Scientist: How does an antibody grip a mostly helical surface where lysines and acidic side chains sit among exposed hydrophobic ones? That is the problem at this site on the antibiotic biosynthesis monooxygenase from Peptococcaceae bacterium.

The target is: MVKLMVKVVIKQEGIEFFKNEFKNFIDETRKENGCISFQLFQDADNPKVFFVSEEWASQEHLENHQKSKHFLKMQEIEKDIRENLEIHRLTLVK

The starting Fv is: VH: QVQLVQSGAEVKKPGASVKVSCKASGYEGYVLSDSWVRQAPGQGIEWMGWISFQIGDTNYAQKVQGRVTMTTDRSTSTAYMDLRSLRSDDTAVYYCARLVFDPSESDEGDPLKFVWGQGTTVTVSS VL: DVVMTQSPLSLPVTLGQPASISCRSSQSLIYYFVNNQLNWFQQRPGQSPRRLIYKSANRDSGVPDRFSGSGSGTDFTLKISRVEAEDVGFYYCMQDLTDSRTFGGGTKVEIK

Computed backbone of the complex, before any changes:
Amino acid sequence: MVKLMVKVVIKQEGIEFFKNEFKNFIDETRKENGCISFQLFQDADNPKVFFVSEEWASQEHLENHQKSKHFLKMQEIEKDIRENLEIHRLTLVK
Amino acid sequence: QVQLVQSGAEVKKPGASVKVSCKASGYEGYVLSDSWVRQAPGQGIEWMGWISFQIGDTNYAQKVQGRVTMTTDRSTSTAYMDLRSLRSDDTAVYYCARLVFDPSESDEGDPLKFVWGQGTTVTVSS
Amino acid sequence: DVVMTQSPLSLPVTLGQPASISCRSSQSLIYYFVNNQLNWFQQRPGQSPRRLIYKSANRDSGVPDRFSGSGSGTDFTLKISRVEAEDVGFYYCMQDLTDSRTFGGGTKVEIK
Repeated sequence: MVKLMVKVVIKQEGIEFFKNEFKNFIDETRKENGCISFQLFQDADNPKVFFVSEEWASQEHLENHQKSKHFLKMQEIEKDIRENLEIHRLTLVK
Repeated sequence: QVQLVQSGAEVKKPGASVKVSCKASGYEGYVLSDSWVRQAPGQGIEWMGWISFQIGDTNYAQKVQGRVTMTTDRSTSTAYMDLRSLRSDDTAVYYCARLVFDPSESDEGDPLKFVWGQGTTVTVSS
Repeated sequence: DVVMTQSPLSLPVTLGQPASISCRSSQSLIYYFVNNQLNWFQQRPGQSPRRLIYKSANRDSGVPDRFSGSGSGTDFTLKISRVEAEDVGFYYCMQDLTDSRTFGGGTKVEIK
């Protein structure tokens, strides 16, 4: 099982575009084999800051996700409008 | 297949400006960005910058920062590159490269495709 | 900006022999831990470039299997297993990890 937490900071002018495109990305991602959970959160105090919580059944499922058409599209959209990206692989601590 | 058609060749004097256009012929799917590159005679490709079709944001290479402006007209599927204060070392073939998402092309490859224009020769001579 | 350095700048090859082109980036191109944001382009004489390889090792549609990409992080290689006459031209690596999408200086492949 692979757990990711992704922090992305979006340019002010791209926030609404990002949210709209990401909703479609979520819908497609949740259809994938091995997608256990996939959610987008916006920071309650800073509207430019978003968190993506992801859980995949295996590393192979995550790698297949990264080859999907919807991932490739969203990755390119993010490159155009993001200011910062952090990706954290997590292990559970009680 | 969509094609990108660029404006015709230009001959300019030092200090002038040039505006190159890049227009799609036909349906191109979901357009993400347009990049501009140039190639001086006998040299490799030099990236000049890009513009987002969706939000109009730009990023320019340091070598041309301050002399270049990139714009788009989404209603005509046209991108423009305006290079000012021309110098003799700006002599090159200028290409547009448009990044599109076309899932109908996905059977064997990346649905993200670079579509290239034919090139526009700009000659800067005194 | 991420700097992309190619070698060699000129690569004369004998027809039917292998060719190898190196590309080094000034920073790691890894995205999501294993996903290298490195592309290879071919430009035949008098033509616009075309993509050969994306994500360091994946052949684009219609690209012959004699072309292969390898490498990770900062060091990447394009190989042609048996050079054919149609392979003459310039080859470029390009990174698309950052929004600056920068190219290497190019490698001229020619038949000797």

Colleague: All the structures and binding effects here are computed predictions, not measurements. Numbering runs sequentially along each chain, and residues labelled heavy-chain or light-chain are the antibody's.

Scientist: True or false: heavy-chain p.Gln54His with p.Ile55Val would cost some binding.

Colleague: False; predicted binding is retained. In CDR-H2, histidine rests on target Phe17 as glutamine does. Valine keeps isoleucine's contacts with target Gly14, Phe17 and Ile81 and adds Glu13. The packing is similar, and the start remains the running best.

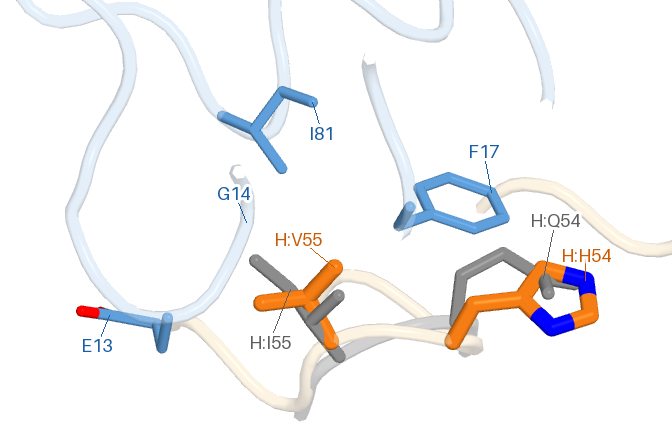
Heavy-chain p.Gln54His and p.Ile55Val near target Glu13, Gly14, Phe17 and Ile81, with old side chains gray, new ones orange and target residues blue. In every panel, a dashed line is a polar contact in that particular model; the text counts only contacts that most of the models share.

Scientist: After heavy-chain p.Tyr30His with light-chain p.Tyr32Arg and p.Asp96Phe, does binding go down?

Colleague: Yes, predicted binding falls sharply, so all three are dropped. Originally, heavy-chain Tyr30 hydrogen-bonds to target Glu21, light-chain Tyr32 lies against target Leu4, Gln66 and Ile87, and light-chain Asp96 pairs with target Lys79. Losing these may explain it, but the variant cannot be placed reliably, and no single mutation can be blamed.

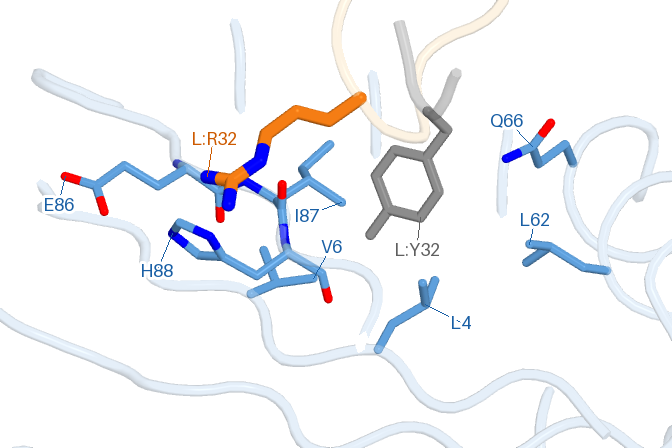
Light-chain p.Tyr32Arg laid onto the earlier design's pose, near target Leu4, Gln66 and Ile87.

Scientist: Is heavy-chain p.Ser33Gln and p.Asp110Glu with light-chain p.Gln37Phe an upgrade over the running best?

Colleague: No, it's a predicted sideways move and isn't kept. Heavy-chain Gln33 hydrogen-bonds to target Asp80, which serine only grazes, while heavy-chain Glu110 finds no steady partner. Light-chain position 37 trades hydrogen bonds to target Gln75 and Lys79 for packing. Gains and losses may cancel.

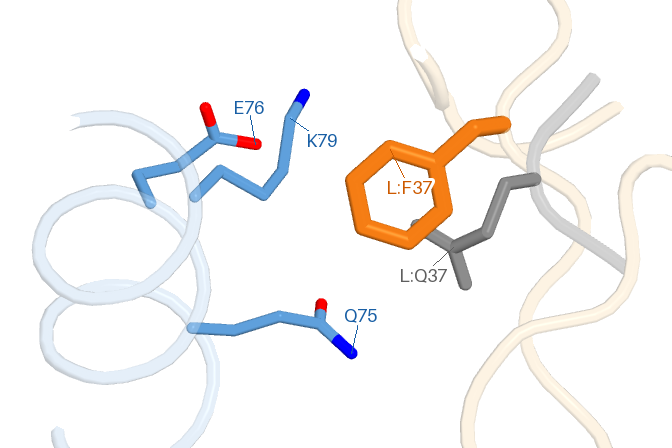
Light-chain p.Gln37Phe near target Gln75, Glu76 and Lys79.

Scientist: True or false: heavy-chain p.Phe101Tyr would weaken binding.

Colleague: False; computed binding holds. Either ring in CDR-H3 leans on target Lys73, and the added hydroxyl gains no hydrogen bond to the target. Phenylalanine stays.

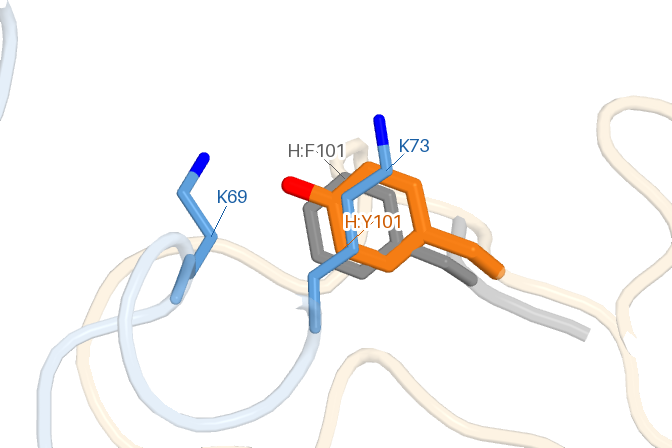
Heavy-chain p.Phe101Tyr near target Lys69 and Lys73.

Scientist: Does binding drop after light-chain p.Tyr31Phe?

Colleague: No, it's predicted to stay level. This CDR-L1 ring still meets target Phe71, Gln75 and Leu85, though no longer Ile87. The hydroxyl seems dispensable, and the running best is unchanged.

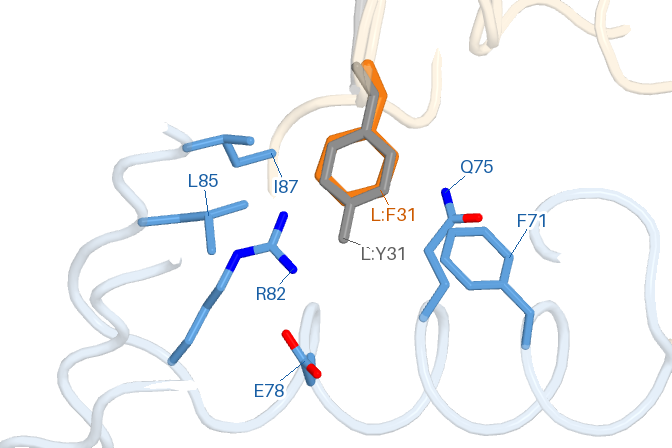
Light-chain p.Tyr31Phe near target Phe71, Gln75, Leu85 and Ile87.

Scientist: Is heavy-chain p.Asp110Tyr with p.Pro111Tyr an upgrade?

Colleague: No, the prediction is a sideways move, so neither is kept. In CDR-H3, Tyr110 makes no lasting target contact. Tyr111 covers target Lys69 and Leu72 as proline does, adding a hydrogen bond to the Lys69 backbone. Light-chain Arg101 loses its salt bridge to target Glu76, which may offset that.

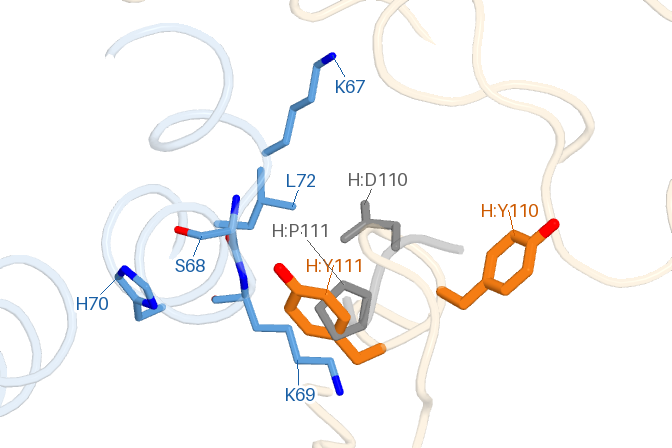
Heavy-chain p.Asp110Tyr and p.Pro111Tyr with target Lys69 and Leu72.

Scientist: True or false: heavy-chain p.Asp57Ile would cost some binding.

Colleague: False; it brings a large predicted gain and becomes the running best. The CDR-H2 aspartate forms a salt bridge with target Lys11 but sits near the like charge of target Glu13. Isoleucine nestles against both and reaches target Ile81. Lysine and glutamate have hydrocarbon stems, so covering them while removing repulsion plausibly outweighs the lost bridge.

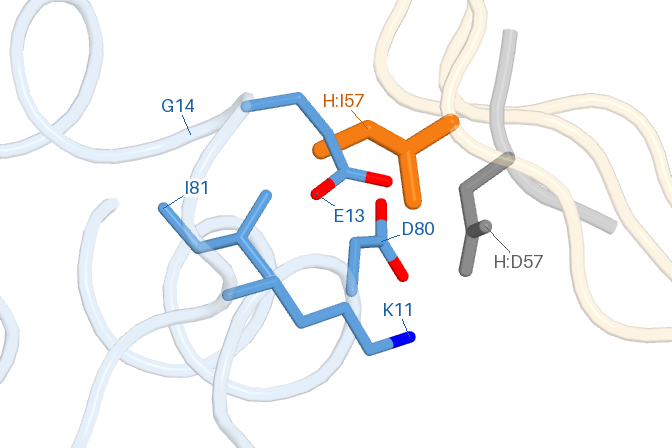
Heavy-chain p.Asp57Ile near target Lys11, Glu13 and Ile81.

Scientist: After heavy-chain p.Leu32Ile with light-chain p.Tyr31Ile, does binding go down?

Colleague: No, predicted binding goes up, and both carry forward. Heavy-chain position 32 shifts from target Ile77 to Glu76, while heavy-chain Tyr30 picks up Ile77. Light-chain Ile31 keeps target Leu85 but gives up Gln75 and a hydrogen bond to Glu78. Light-chain Tyr32 now hydrogen-bonds to target Gln75 in place of light-chain Gln37. The neighbors may settle better, but this round doesn't separate the two mutations.

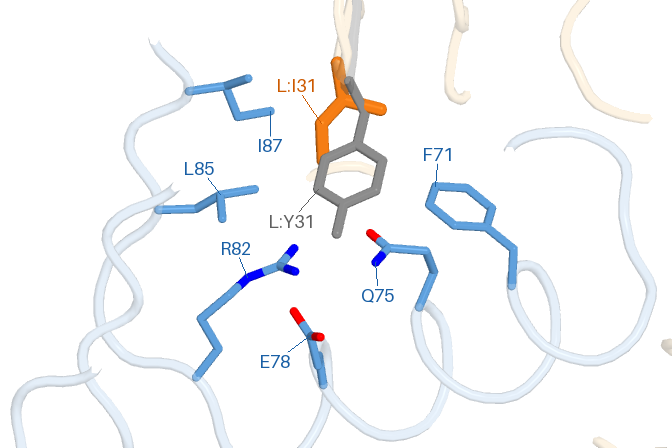
Light-chain p.Tyr31Ile near target Gln75, Glu78 and Leu85.

Scientist: Is heavy-chain p.Ile32His with p.Ser52Asn an upgrade?

Colleague: No, it's a predicted downgrade and is discarded. Both new side chains gain hydrogen bonds to target Asp80, and histidine also bonds to the target's Glu76 backbone. However, heavy-chain Tyr30 loses target Glu21 and Ile77, and heavy-chain Phe101 loses target Lys69. The new bonds may not repay those losses and the cost of stripping water from polar groups.

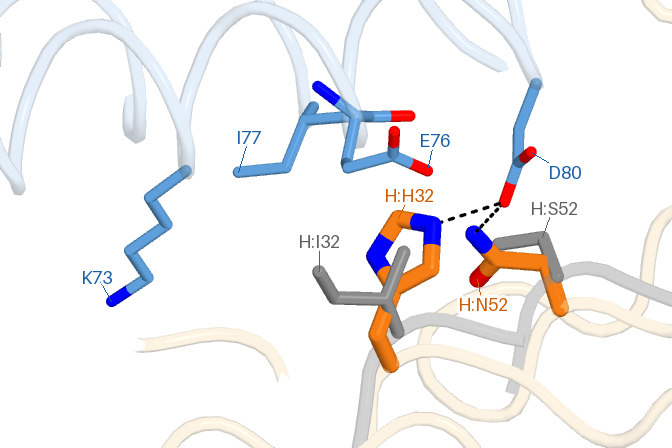
Heavy-chain p.Ile32His and p.Ser52Asn near target Glu76, Ile77 and Asp80.

Scientist: True or false: heavy-chain p.Phe101Tyr would cost the current running best some binding.

Colleague: False; modelled binding is again retained. Both rings lie along target Lys69 and Lys73, so they appear interchangeable, and the running best stands.

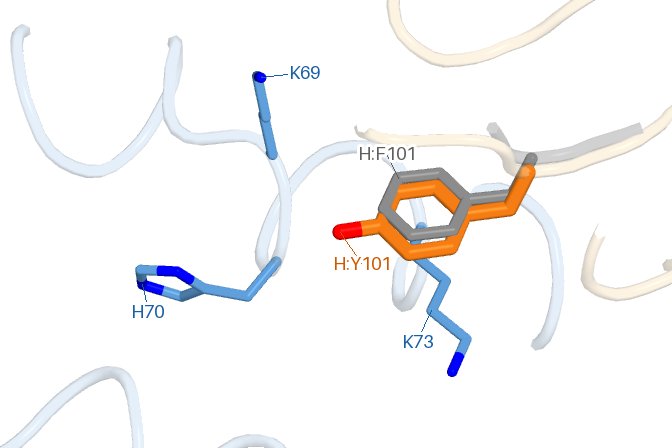
Heavy-chain p.Phe101Tyr near target Lys69, His70 and Lys73.

Scientist: Does binding fall after heavy-chain p.Ile57Gly with p.Phe101His?

Colleague: Yes, the predicted fall is large, and neither is kept. Glycine has no side chain to replace isoleucine against target Glu13 and Ile81. Histidine keeps target Lys73 but loses Lys69, as does the backbone of heavy-chain Pro103. Lost packing in both loops is a likely cause, though each mutation's share is unknown.

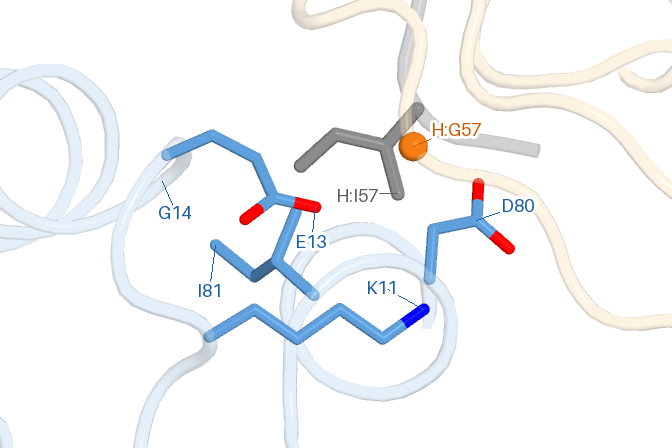
Heavy-chain p.Ile57Gly near target Lys11, Glu13 and Ile81.

Scientist: Is light-chain p.Tyr32Asn with p.Asn35Asp an upgrade?

Colleague: No, it's a computed sideways move and isn't adopted. Asparagine only brushes target Gln66, Phe71, Gln75 and Ile87, where tyrosine sits snugly, and light-chain position 35 stays marginal. The contacts don't explain why losing the ring costs so little.

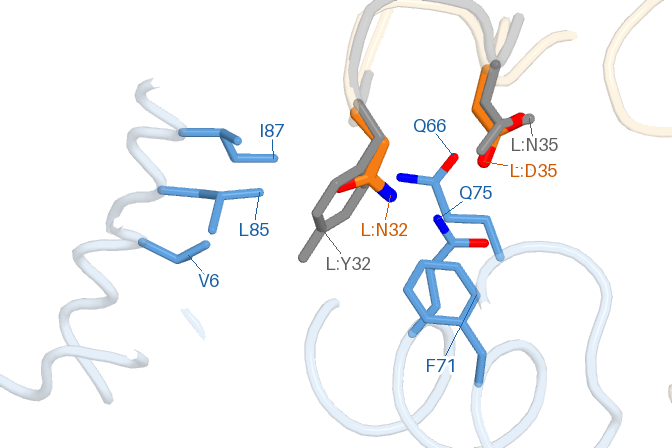
Light-chain p.Tyr32Asn and p.Asn35Asp near target Gln66, Phe71, Gln75 and Ile87.

Scientist: True or false: heavy-chain p.Ser33Arg and p.Phe101Tyr with light-chain p.Asn35Gln would cost some binding.

Colleague: False; predicted binding improves, and all three enter the running best. Where serine hardly reaches target Asp80, heavy-chain Arg33 forms salt bridges with target Glu76 and Asp80 and hydrogen-bonds to the Glu76 backbone. Light-chain Gln35 takes over the hydrogen bond to target Gln75 from light-chain Tyr32. Heavy-chain Tyr101 keeps the same lysine contacts and is neutral alone, so the other mutations probably matter more, though neither is isolated.

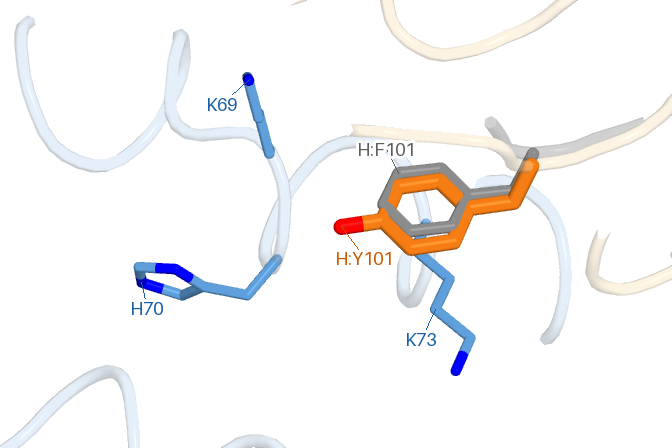
Heavy-chain p.Phe101Tyr beside target Lys69, His70 and Lys73.

Scientist: After heavy-chain p.Trp50His with p.Tyr101Gln, does binding go down?

Colleague: No, it's expected to stay level, and the running best stands. Histidine replaces tryptophan's packing against target Asp80 with a hydrogen bond. Glutamine loses target Lys69 but still lies against Lys73 and hydrogen-bonds to it. Polar contacts may compensate for the lost ring surface.

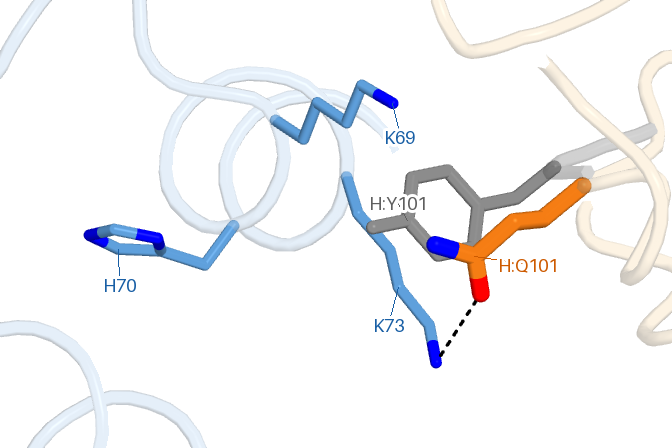
Heavy-chain p.Tyr101Gln near target Lys69, His70 and Lys73.

Scientist: Is heavy-chain p.Pro111Ile an upgrade?

Colleague: No, it's a predicted sideways move, so proline stays. Both side chains cover target Lys69 and Leu72. Heavy-chain Asp107 loses its salt bridge to that lysine while the heavy-chain Glu105 backbone gains a hydrogen bond to it, suggesting a roughly even trade.

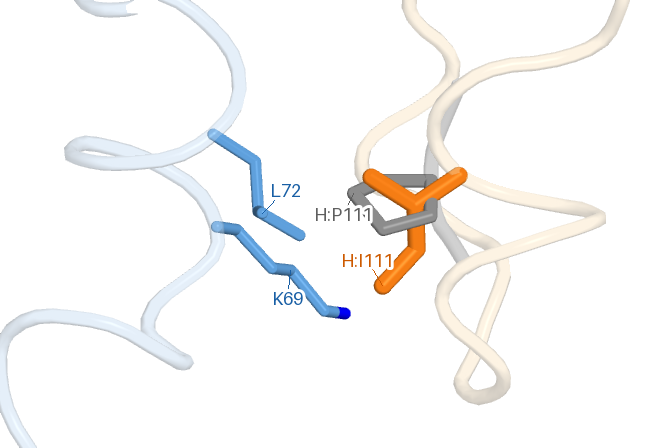
Heavy-chain p.Pro111Ile near target Lys69 and Leu72.

Scientist: Which design is best overall?

Colleague: The one carrying heavy-chain p.Leu32Ile, p.Ser33Arg, p.Asp57Ile and p.Phe101Tyr with light-chain p.Tyr31Ile and p.Asn35Gln. It is predicted to bind far better than the start, with a confidently modelled interface.

Its sequence is: VH: QVQLVQSGAEVKKPGASVKVSCKASGYEGYVIRDSWVRQAPGQGIEWMGWISFQIGITNYAQKVQGRVTMTTDRSTSTAYMDLRSLRSDDTAVYYCARLVYDPSESDEGDPLKFVWGQGTTVTVSS VL: DVVMTQSPLSLPVTLGQPASISCRSSQSLIIYFVQNQLNWFQQRPGQSPRRLIYKSANRDSGVPDRFSGSGSGTDFTLKISRVEAEDVGFYYCMQDLTDSRTFGGGTKVEIK

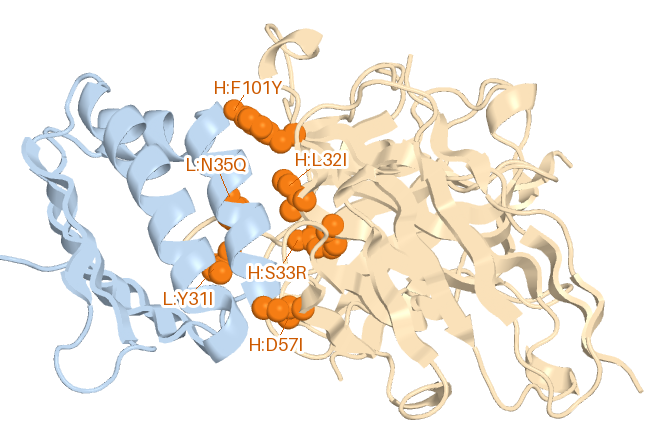
The whole final complex, with the target pale blue, the binder pale orange and side chains that differ from the start as orange spheres.

Scientist: So what does this target want from a binder?

Colleague: Most clearly, the predictions favor a hydrophobic side chain, here isoleucine, at heavy-chain position 57, against target Lys11, Glu13 and Ile81. On evidence from combined mutations, they also favor heavy-chain Arg33 spanning target Glu76 and Asp80, light-chain Gln35 bonding to target Gln75, and branched hydrophobics at heavy-chain 32 and light-chain 31, near target Ile77 and Leu85 respectively.

Around these, heavy-chain Tyr30 holds target Glu21, and light-chain Asp96 and Arg101 pair with target Lys79 and Asp80, although their individual worth is untested. Heavy-chain position 101 takes phenylalanine or tyrosine against target Lys69 and Lys73, or glutamine alongside heavy-chain His50. Heavy-chain positions 110 and 111 tolerate the changes tried.

The predictions disfavor an acid at heavy-chain 57, glycine there combined with heavy-chain His101, and the joint replacement of heavy-chain Tyr30 and light-chain Tyr32 and Asp96. They also argue against adding hydrogen bonds around target Asp80 at the expense of heavy-chain Tyr30's contacts.